The binder covers a largely helical surface on the dimerisation domain of a plant O-methyltransferase-type protein from apple (Malus domestica). This surface is mostly hydrophobic, dotted with charged and polar side chains, and includes a short stretch of loop.

Target sequence: MGSTGEAQTTPTQVSDEETNLFAMQLVNAPFLPIVLKAALELDLLEIMAKAGLGTFVSPTDLASQLPTKNPDDPVMLDRMMHLLVSYSILTYSLSMLPDDNVERLYGLGPICKFLT

The starting design is a 68-residue minibinder that meets it with two helices and an N-terminal loop.

Starting sequence: RRRFRSLTESELEAAKEKMSSIEDFVEELGAETSDEEVKEAAERLLEELDELFEFLFWIASILSSARN

Predicted complex (target, then binder):
Amino acid sequence: MGSTGEAQTTPTQVSDEETNLFAMQLVNAPFLPIVLKAALELDLLEIMAKAGLGTFVSPTDLASQLPTKNPDDPVMLDRMMHLLVSYSILTYSLSMLPDDNVERLYGLGPICKFLT
Amino acid sequence: RRRFRSLTESELEAAKEKMSSIEDFVEELGAETSDEEVKEAAERLLEELDELFEFLFWIASILSSARN
């Protein structure tokens, strides 16, 4: 009677993703204050606020406002912002680039009104 | 006007010391275990720690530039 008991594989398991997020948070916990203080001193949250509430900003746009123009700045800003997303300080959205690549755009989370 | 105290060299060094301690522990775990899955996990974690060191060095560099 009926089909096999095999369902199509699900792409992800919710508990595995939550467990991985928690593990990332534990490993990064000693460095969160450093990253957040750096982002605040660089005025990155203020820059995002000035772009407008609900606006998402690319790491490249943020890099253009840094005091230096090092080629690695966008990659390092992406790492910084992504860590802050993992702690729910920032949010992100995915944007499709013309060449089918994807980039993350970053926006302020609810806690940021108390940080700026 | 600053609401939060600036990051100091001492705070950056303390973070590097904590990361070195974690790195030493992970290296020891990978060397002493006979479980291949644990060895592979230790190697991946060491790579991630190296990336975090690069990240800390970048933070120190960009803050130094911003403070000029």
């Amino acid at each position: 009677m009926g089909s096999t008991g095999e369902a199509q594989t699900t792409p992800t398991q919710v508990s595995d993703e939550e467990t991985n997020l928690f593990a990332m948070q534990l490993v990064n916990a000693p460095f969160l204050p450093i990253v957040l203080k750096a982002a605040l001193e660089l005025d990155l949250l203020e820059i995002m606020a000035k772009a407008g509430l609900g606006t998402f900003v690319s790491p490249t746009d943020l890099a253009s406002q840094l005091p230096t123009k090092n080629p690695d700045d966008p990659v390092m800003l992406d790492r910084m912002m992504h860590l802050l997303v993992s702690y729910s300080i920032l949010t992100y959205s995915l944007s499709m680039l013309p060449d089918d690549n994807v980039e993350r755009l970053y926006g302020l989370g609810p806690i940021c009104k108390f940080l700026t | 006007r600053r609401r939060f105290r600036s990051l100091t060299e001492s705070e950056l060094e303390a973070a590097k010391e904590k990361m070195s301690s974690i790195e030493d522990f992970v290296e020891e775990l990978g060397a002493e275990t006979s479980d291949e899955e644990v060895k592979e996990a230790a190697e991946r974690l060491l790579e991630e720690l190296d990336e975090l060191f690069e990240f800390l060095f970048w933070i120190a560099s960009i803050l130094s530039s911003a403070r000029n």

Every structure and effect on binding described here is a computed prediction, not a measurement. Each trial makes one mutation in the parent, meaning the best design so far.

Problem: Is the interaction with the target likely to be reinforced by L52N?

Solution: Yes, it is likely reinforced, and this variant becomes the parent. In the binder's second helix, L52 rests against target F31. Asparagine keeps that contact and adds hydrogen bonds to target N28 and R79, suggesting that an amide suits this partly polar spot. The binder's first helix also gains contacts with target V27, P30 and I34.

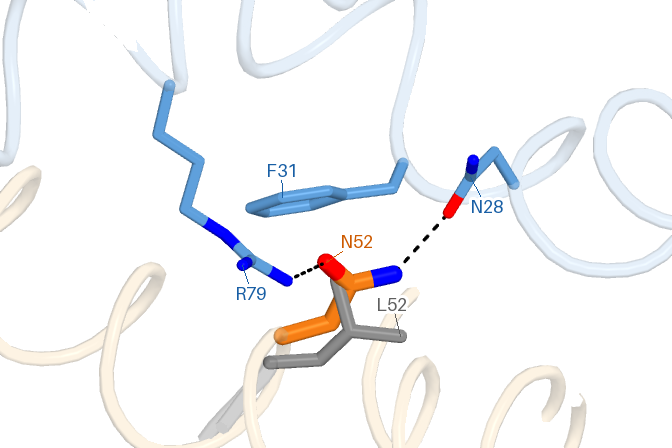
L52N beside target N28, F31 and R79, with the old side chain gray, the new one orange and target residues blue. These views use one predicted model apiece and draw its polar contacts as dashes; only those that persist from model to model count as bonds in the text.

Problem: Does I62V improve complementarity at the interface?

Solution: No, predicted binding is essentially unchanged, so the parent stays. Late in the second helix, I62 touches target L42, L66, P67 and T68. Valine, one carbon smaller, reaches only L42 and L66, but binder S65 moves against target P67, which may compensate.

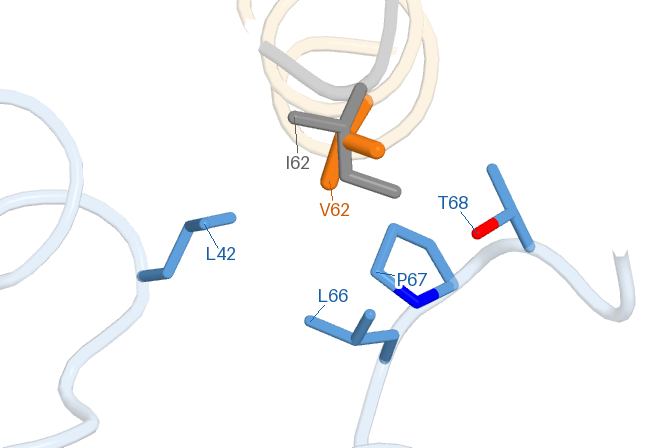
I62V with target L42, L66, P67 and T68.

Problem: We need a binder at least as good as the parent. Does F55L clear that bar?

Solution: Yes, it is predicted to surpass it by a wide margin, and F55L joins L52N in the parent. This second-helix position keeps target F31, R79 and M80 as neighbours and trades V35 for M76. Elsewhere, binder L7 gains contact with target A38 and a backbone hydrogen bond to target E41. Target R79 switches its salt bridge from binder E51 to E54 and loses its hydrogen bond to binder N52. The smaller hydrophobic side chain may let the whole binder settle more comfortably.

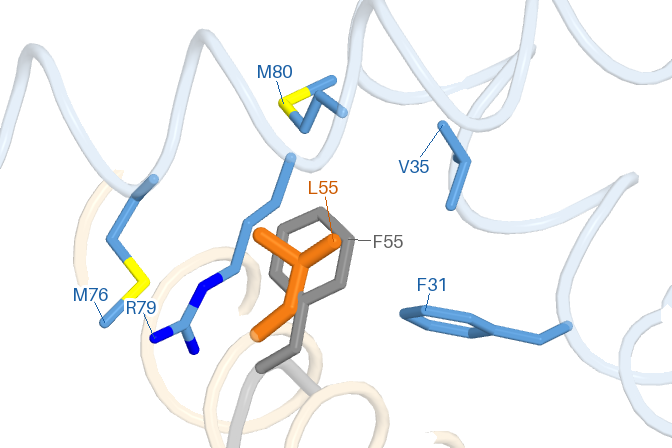
F55L with target F31, V35, M76, R79 and M80.

Problem: What happens to binding when the binder carries A15M?

Solution: It probably deteriorates sharply, and the mutation is dropped. A15, in the first helix, sits against target I34. Methionine reaches target P30 as well, but binder L7 loses its hold on target K37, A38 and E41. The longer side chain seems to act as a wedge where the chains lie close together.

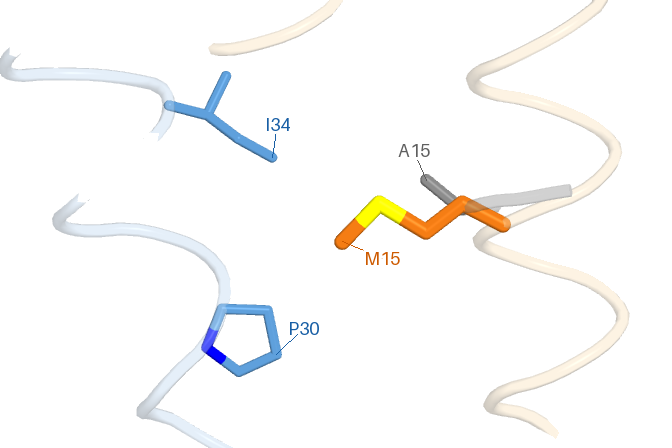
A15M with target P30 and I34, the old binder laid onto the new pose.

Problem: Could V26I boost the binder's affinity?

Solution: No, binding likely stays level, and the parent is kept. Neither side chain makes lasting contact with the target from this first-helix position, so the extra carbon presumably has little to offer.

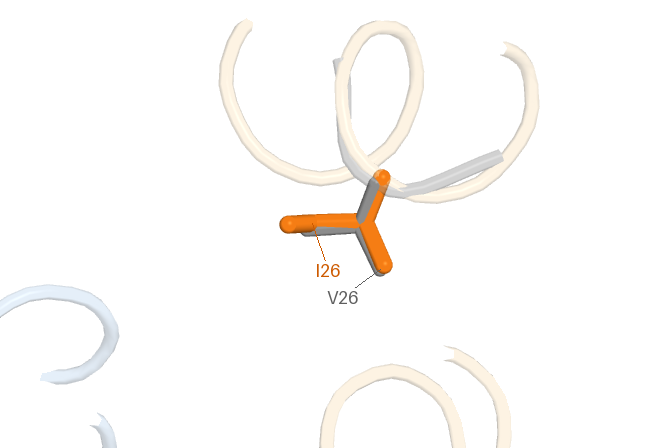
V26I, with no target residue near enough to draw.

Problem: Does I62F confer improved recognition of the target?

Solution: No, predicted recognition worsens, so isoleucine stays. The ring still meets target L42, L66 and P67 but loses T68. Valine also gives up that contact at no evident cost, so the likelier trouble is fitting a bulky, rigid ring beside the target's loop.

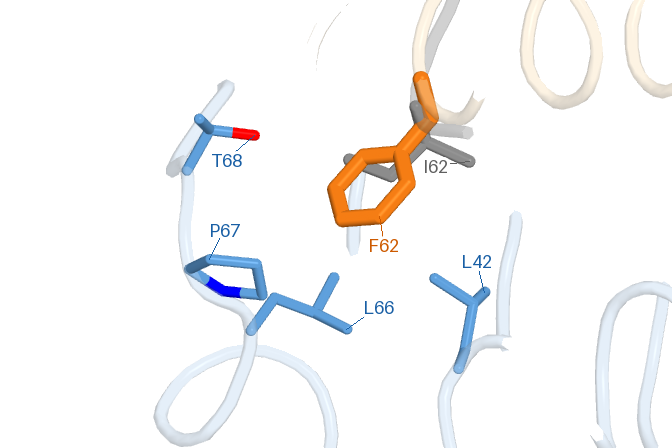
I62F with target L42, L66, P67 and T68.

Problem: Is S65D likely to reinforce the interaction?

Solution: No, it likely leaves binding as it is, and the parent stands. Near the end of the second helix, S65 only grazes target P67 and T68. Aspartate sits more firmly against T68 while binder I62 loses contact with it, so the exchange may simply cancel out.

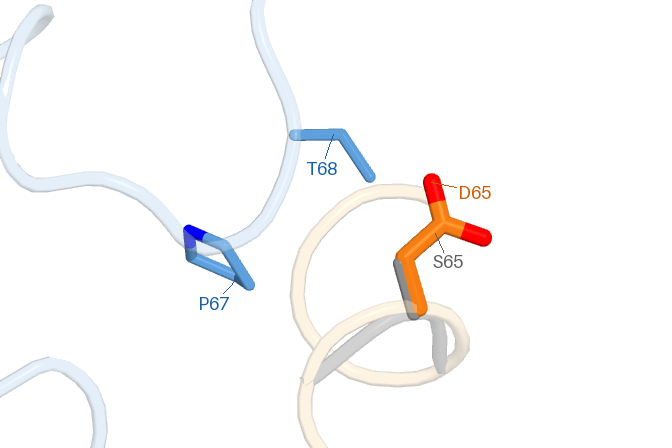
S65D with target P67 and T68.

Problem: Does W58R make the two surfaces more complementary?

Solution: No, modelled binding becomes far worse, and tryptophan is retained. From the second helix, W58 nestles among target L66, M76, L77 and M80 and hydrogen-bonds to target D73. Arginine keeps only M76 of these, and forms a salt bridge with target D72. A charge pair apparently cannot replace a broad ring in a hydrophobic pocket.

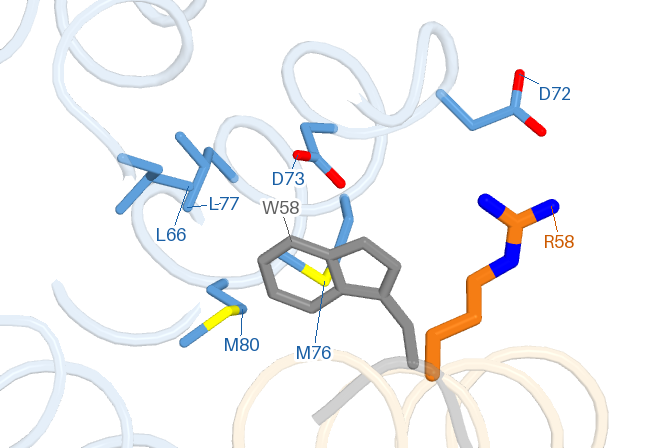
W58R with target L66, D72, D73, M76, L77 and M80.

Problem: Does the E11F variant at least match the parent?

Solution: No, it is predicted to fall far short and is set aside. E11, in the first helix, forms a salt bridge with target K37. Phenylalanine gives that up to lean on target I34, while binder L7 loses target I34 and K37. Both the missing charge and the disturbed loop may contribute.

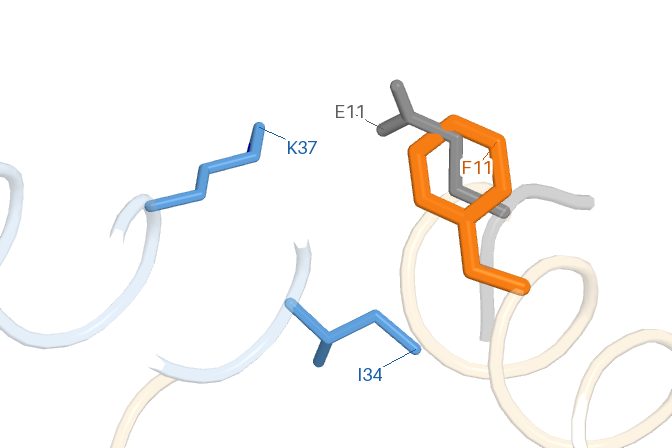
E11F with target I34 and K37.

Problem: How does binding respond to L49H?

Solution: It probably deteriorates a great deal, so leucine stays. L49, in the second helix, lies against target V27. Histidine keeps that neighbour and adds target F31, yet binder A15 loses target I34, and binder L7 loses target A38 and E41. A more polar ring may sit poorly on this hydrophobic patch and unsettle contacts farther away.

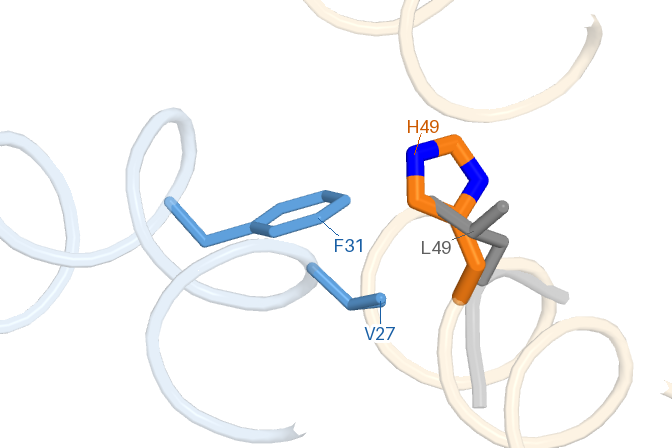
L49H with target V27 and F31.

Problem: Could A66P strengthen the binder's grip?

Solution: No, it likely weakens binding greatly and is rejected. A66 brushes target L42 and P67 from the end of the second helix, whereas proline has no stable contact. The binder shifts on the target, and its N-terminal loop loses target I34, K37 and L40. Proline cannot donate a helical backbone hydrogen bond, so a distorted helix is a plausible cause.

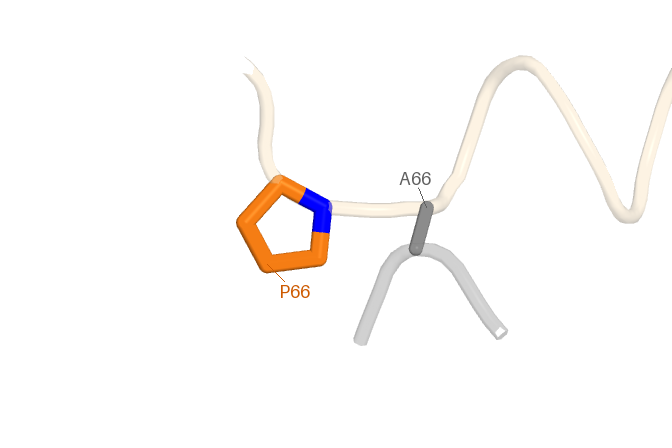
A66P, with the old binder laid onto the new pose and no target residue near enough to draw.

Problem: Does A15E help the binder recognise the target?

Solution: No, computed recognition worsens, and alanine remains. Glutamate keeps target I34, adds P30 and F31, and hydrogen-bonds to the backbone of F31. As with methionine, however, binder L7 loses its backbone hydrogen bond to target E41. Both results suggest that extra bulk here costs more than its new contacts return.

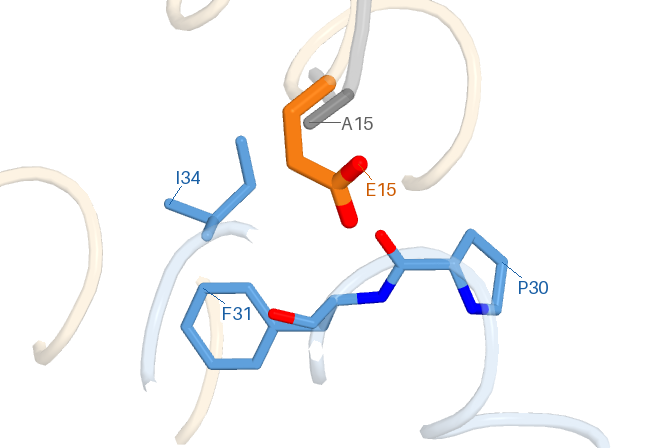
A15E with target P30, F31 and I34.

Problem: Is the interaction likely to be reinforced by L63F?

Solution: No, it is likely undermined, and the parent is kept. L63, in the second helix, contacts target E41 and L42. Phenylalanine adds target A38, but neighbouring binder I62 loses target L66, P67 and T68. The ring may lever this end of the helix away from the target's loop.

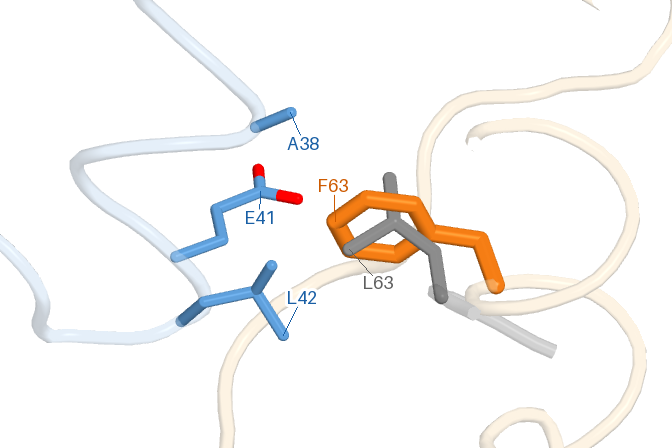
L63F with target A38, E41 and L42.

Problem: Does E54Q improve the fit at the interface?

Solution: No, predicted binding is about the same, so glutamate stays. The salt bridge from this second-helix position to target R79 becomes a hydrogen bond, which suggests that the charge is dispensable.

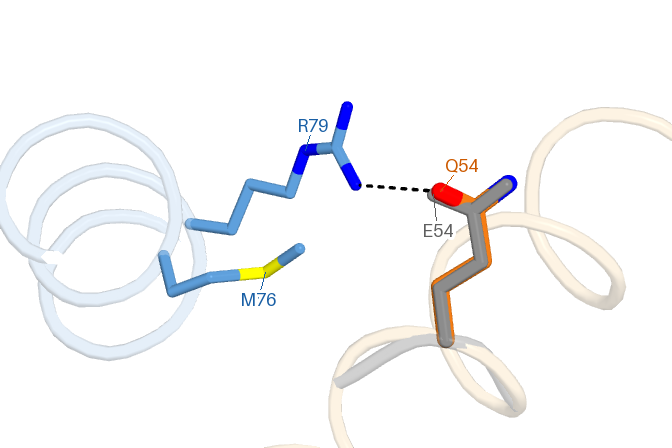
E54Q with target M76 and R79.

Problem: With the parent as the bar, does E54L clear it?

Solution: Yes, it roughly matches the parent in predicted binding, though it does not replace it. Leucine loses the salt bridge and only skims target R79, so even a polar partner seems optional here. Binder E48 also settles against target N28.

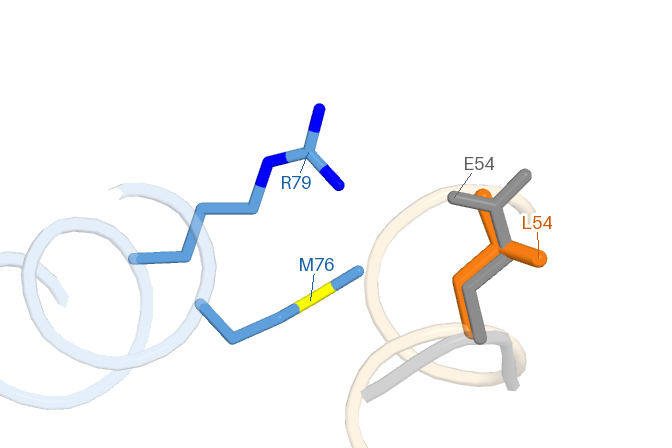
E54L with target M76 and R79.

Problem: What happens to binding when the binder carries F4V?

Solution: It probably stays level, and the parent stands. In the binder's N-terminal loop, F4 lies against target L40 and L115. Valine loses both and just brushes target K37. The contacts do not explain why this costs so little.

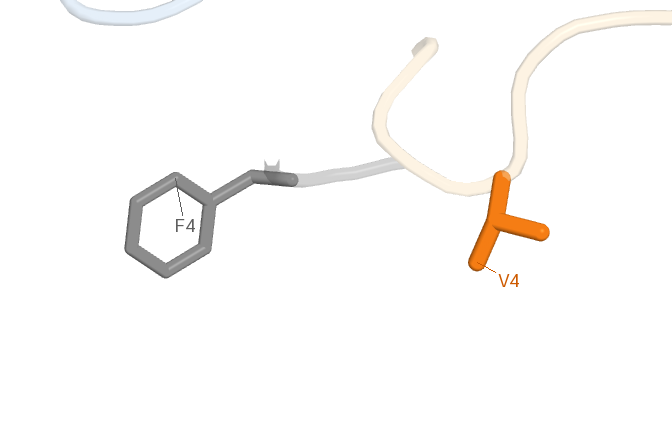
F4V, with the old binder laid onto the new pose and no target residue near enough to draw.

The best design overall carries L52N and F55L. It is predicted to bind far better than the start, with a confidently modelled interface.

Final sequence: RRRFRSLTESELEAAKEKMSSIEDFVEELGAETSDEEVKEAAERLLEELDENFELLFWIASILSSARN

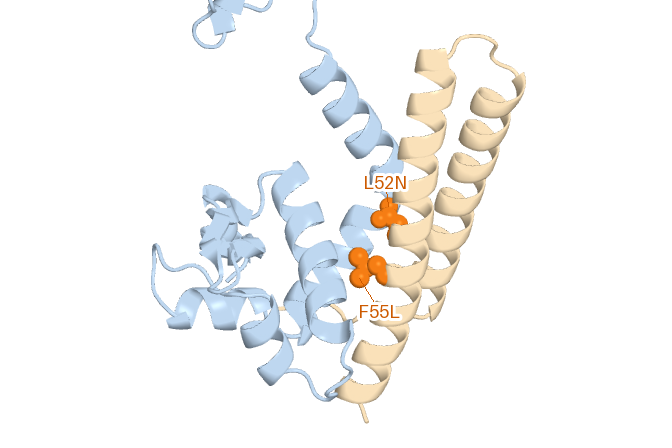
The final complex, with the target pale blue, the binder pale orange and the side chains from L52N and F55L as orange spheres.

For this target, the predictions favor a closely fitted hydrophobic helix face with a few well-placed polar groups. On the binder's second helix, that means tryptophan at 58 for the pocket around target M76, L77 and M80, leucine over phenylalanine at 55 and 63, leucine at 49, and isoleucine or valine at 62. The favored polar partners are binder N52 beside target N28 and binder E11 opposite target K37. Binder position 15 does best as a small alanine, and several unfavorable mutations loosen binder L7, suggesting that its contacts are worth protecting.

Binder positions 4, 26, 54 and 65 tolerate the substitutions tried. The predictions argue against larger side chains at 15, phenylalanine at 11, 62 or 63, histidine at 49, arginine at 58 and proline at 66. On this surface, a new local contact appears to be worth little if the rest of the binder has to give way to make room for it.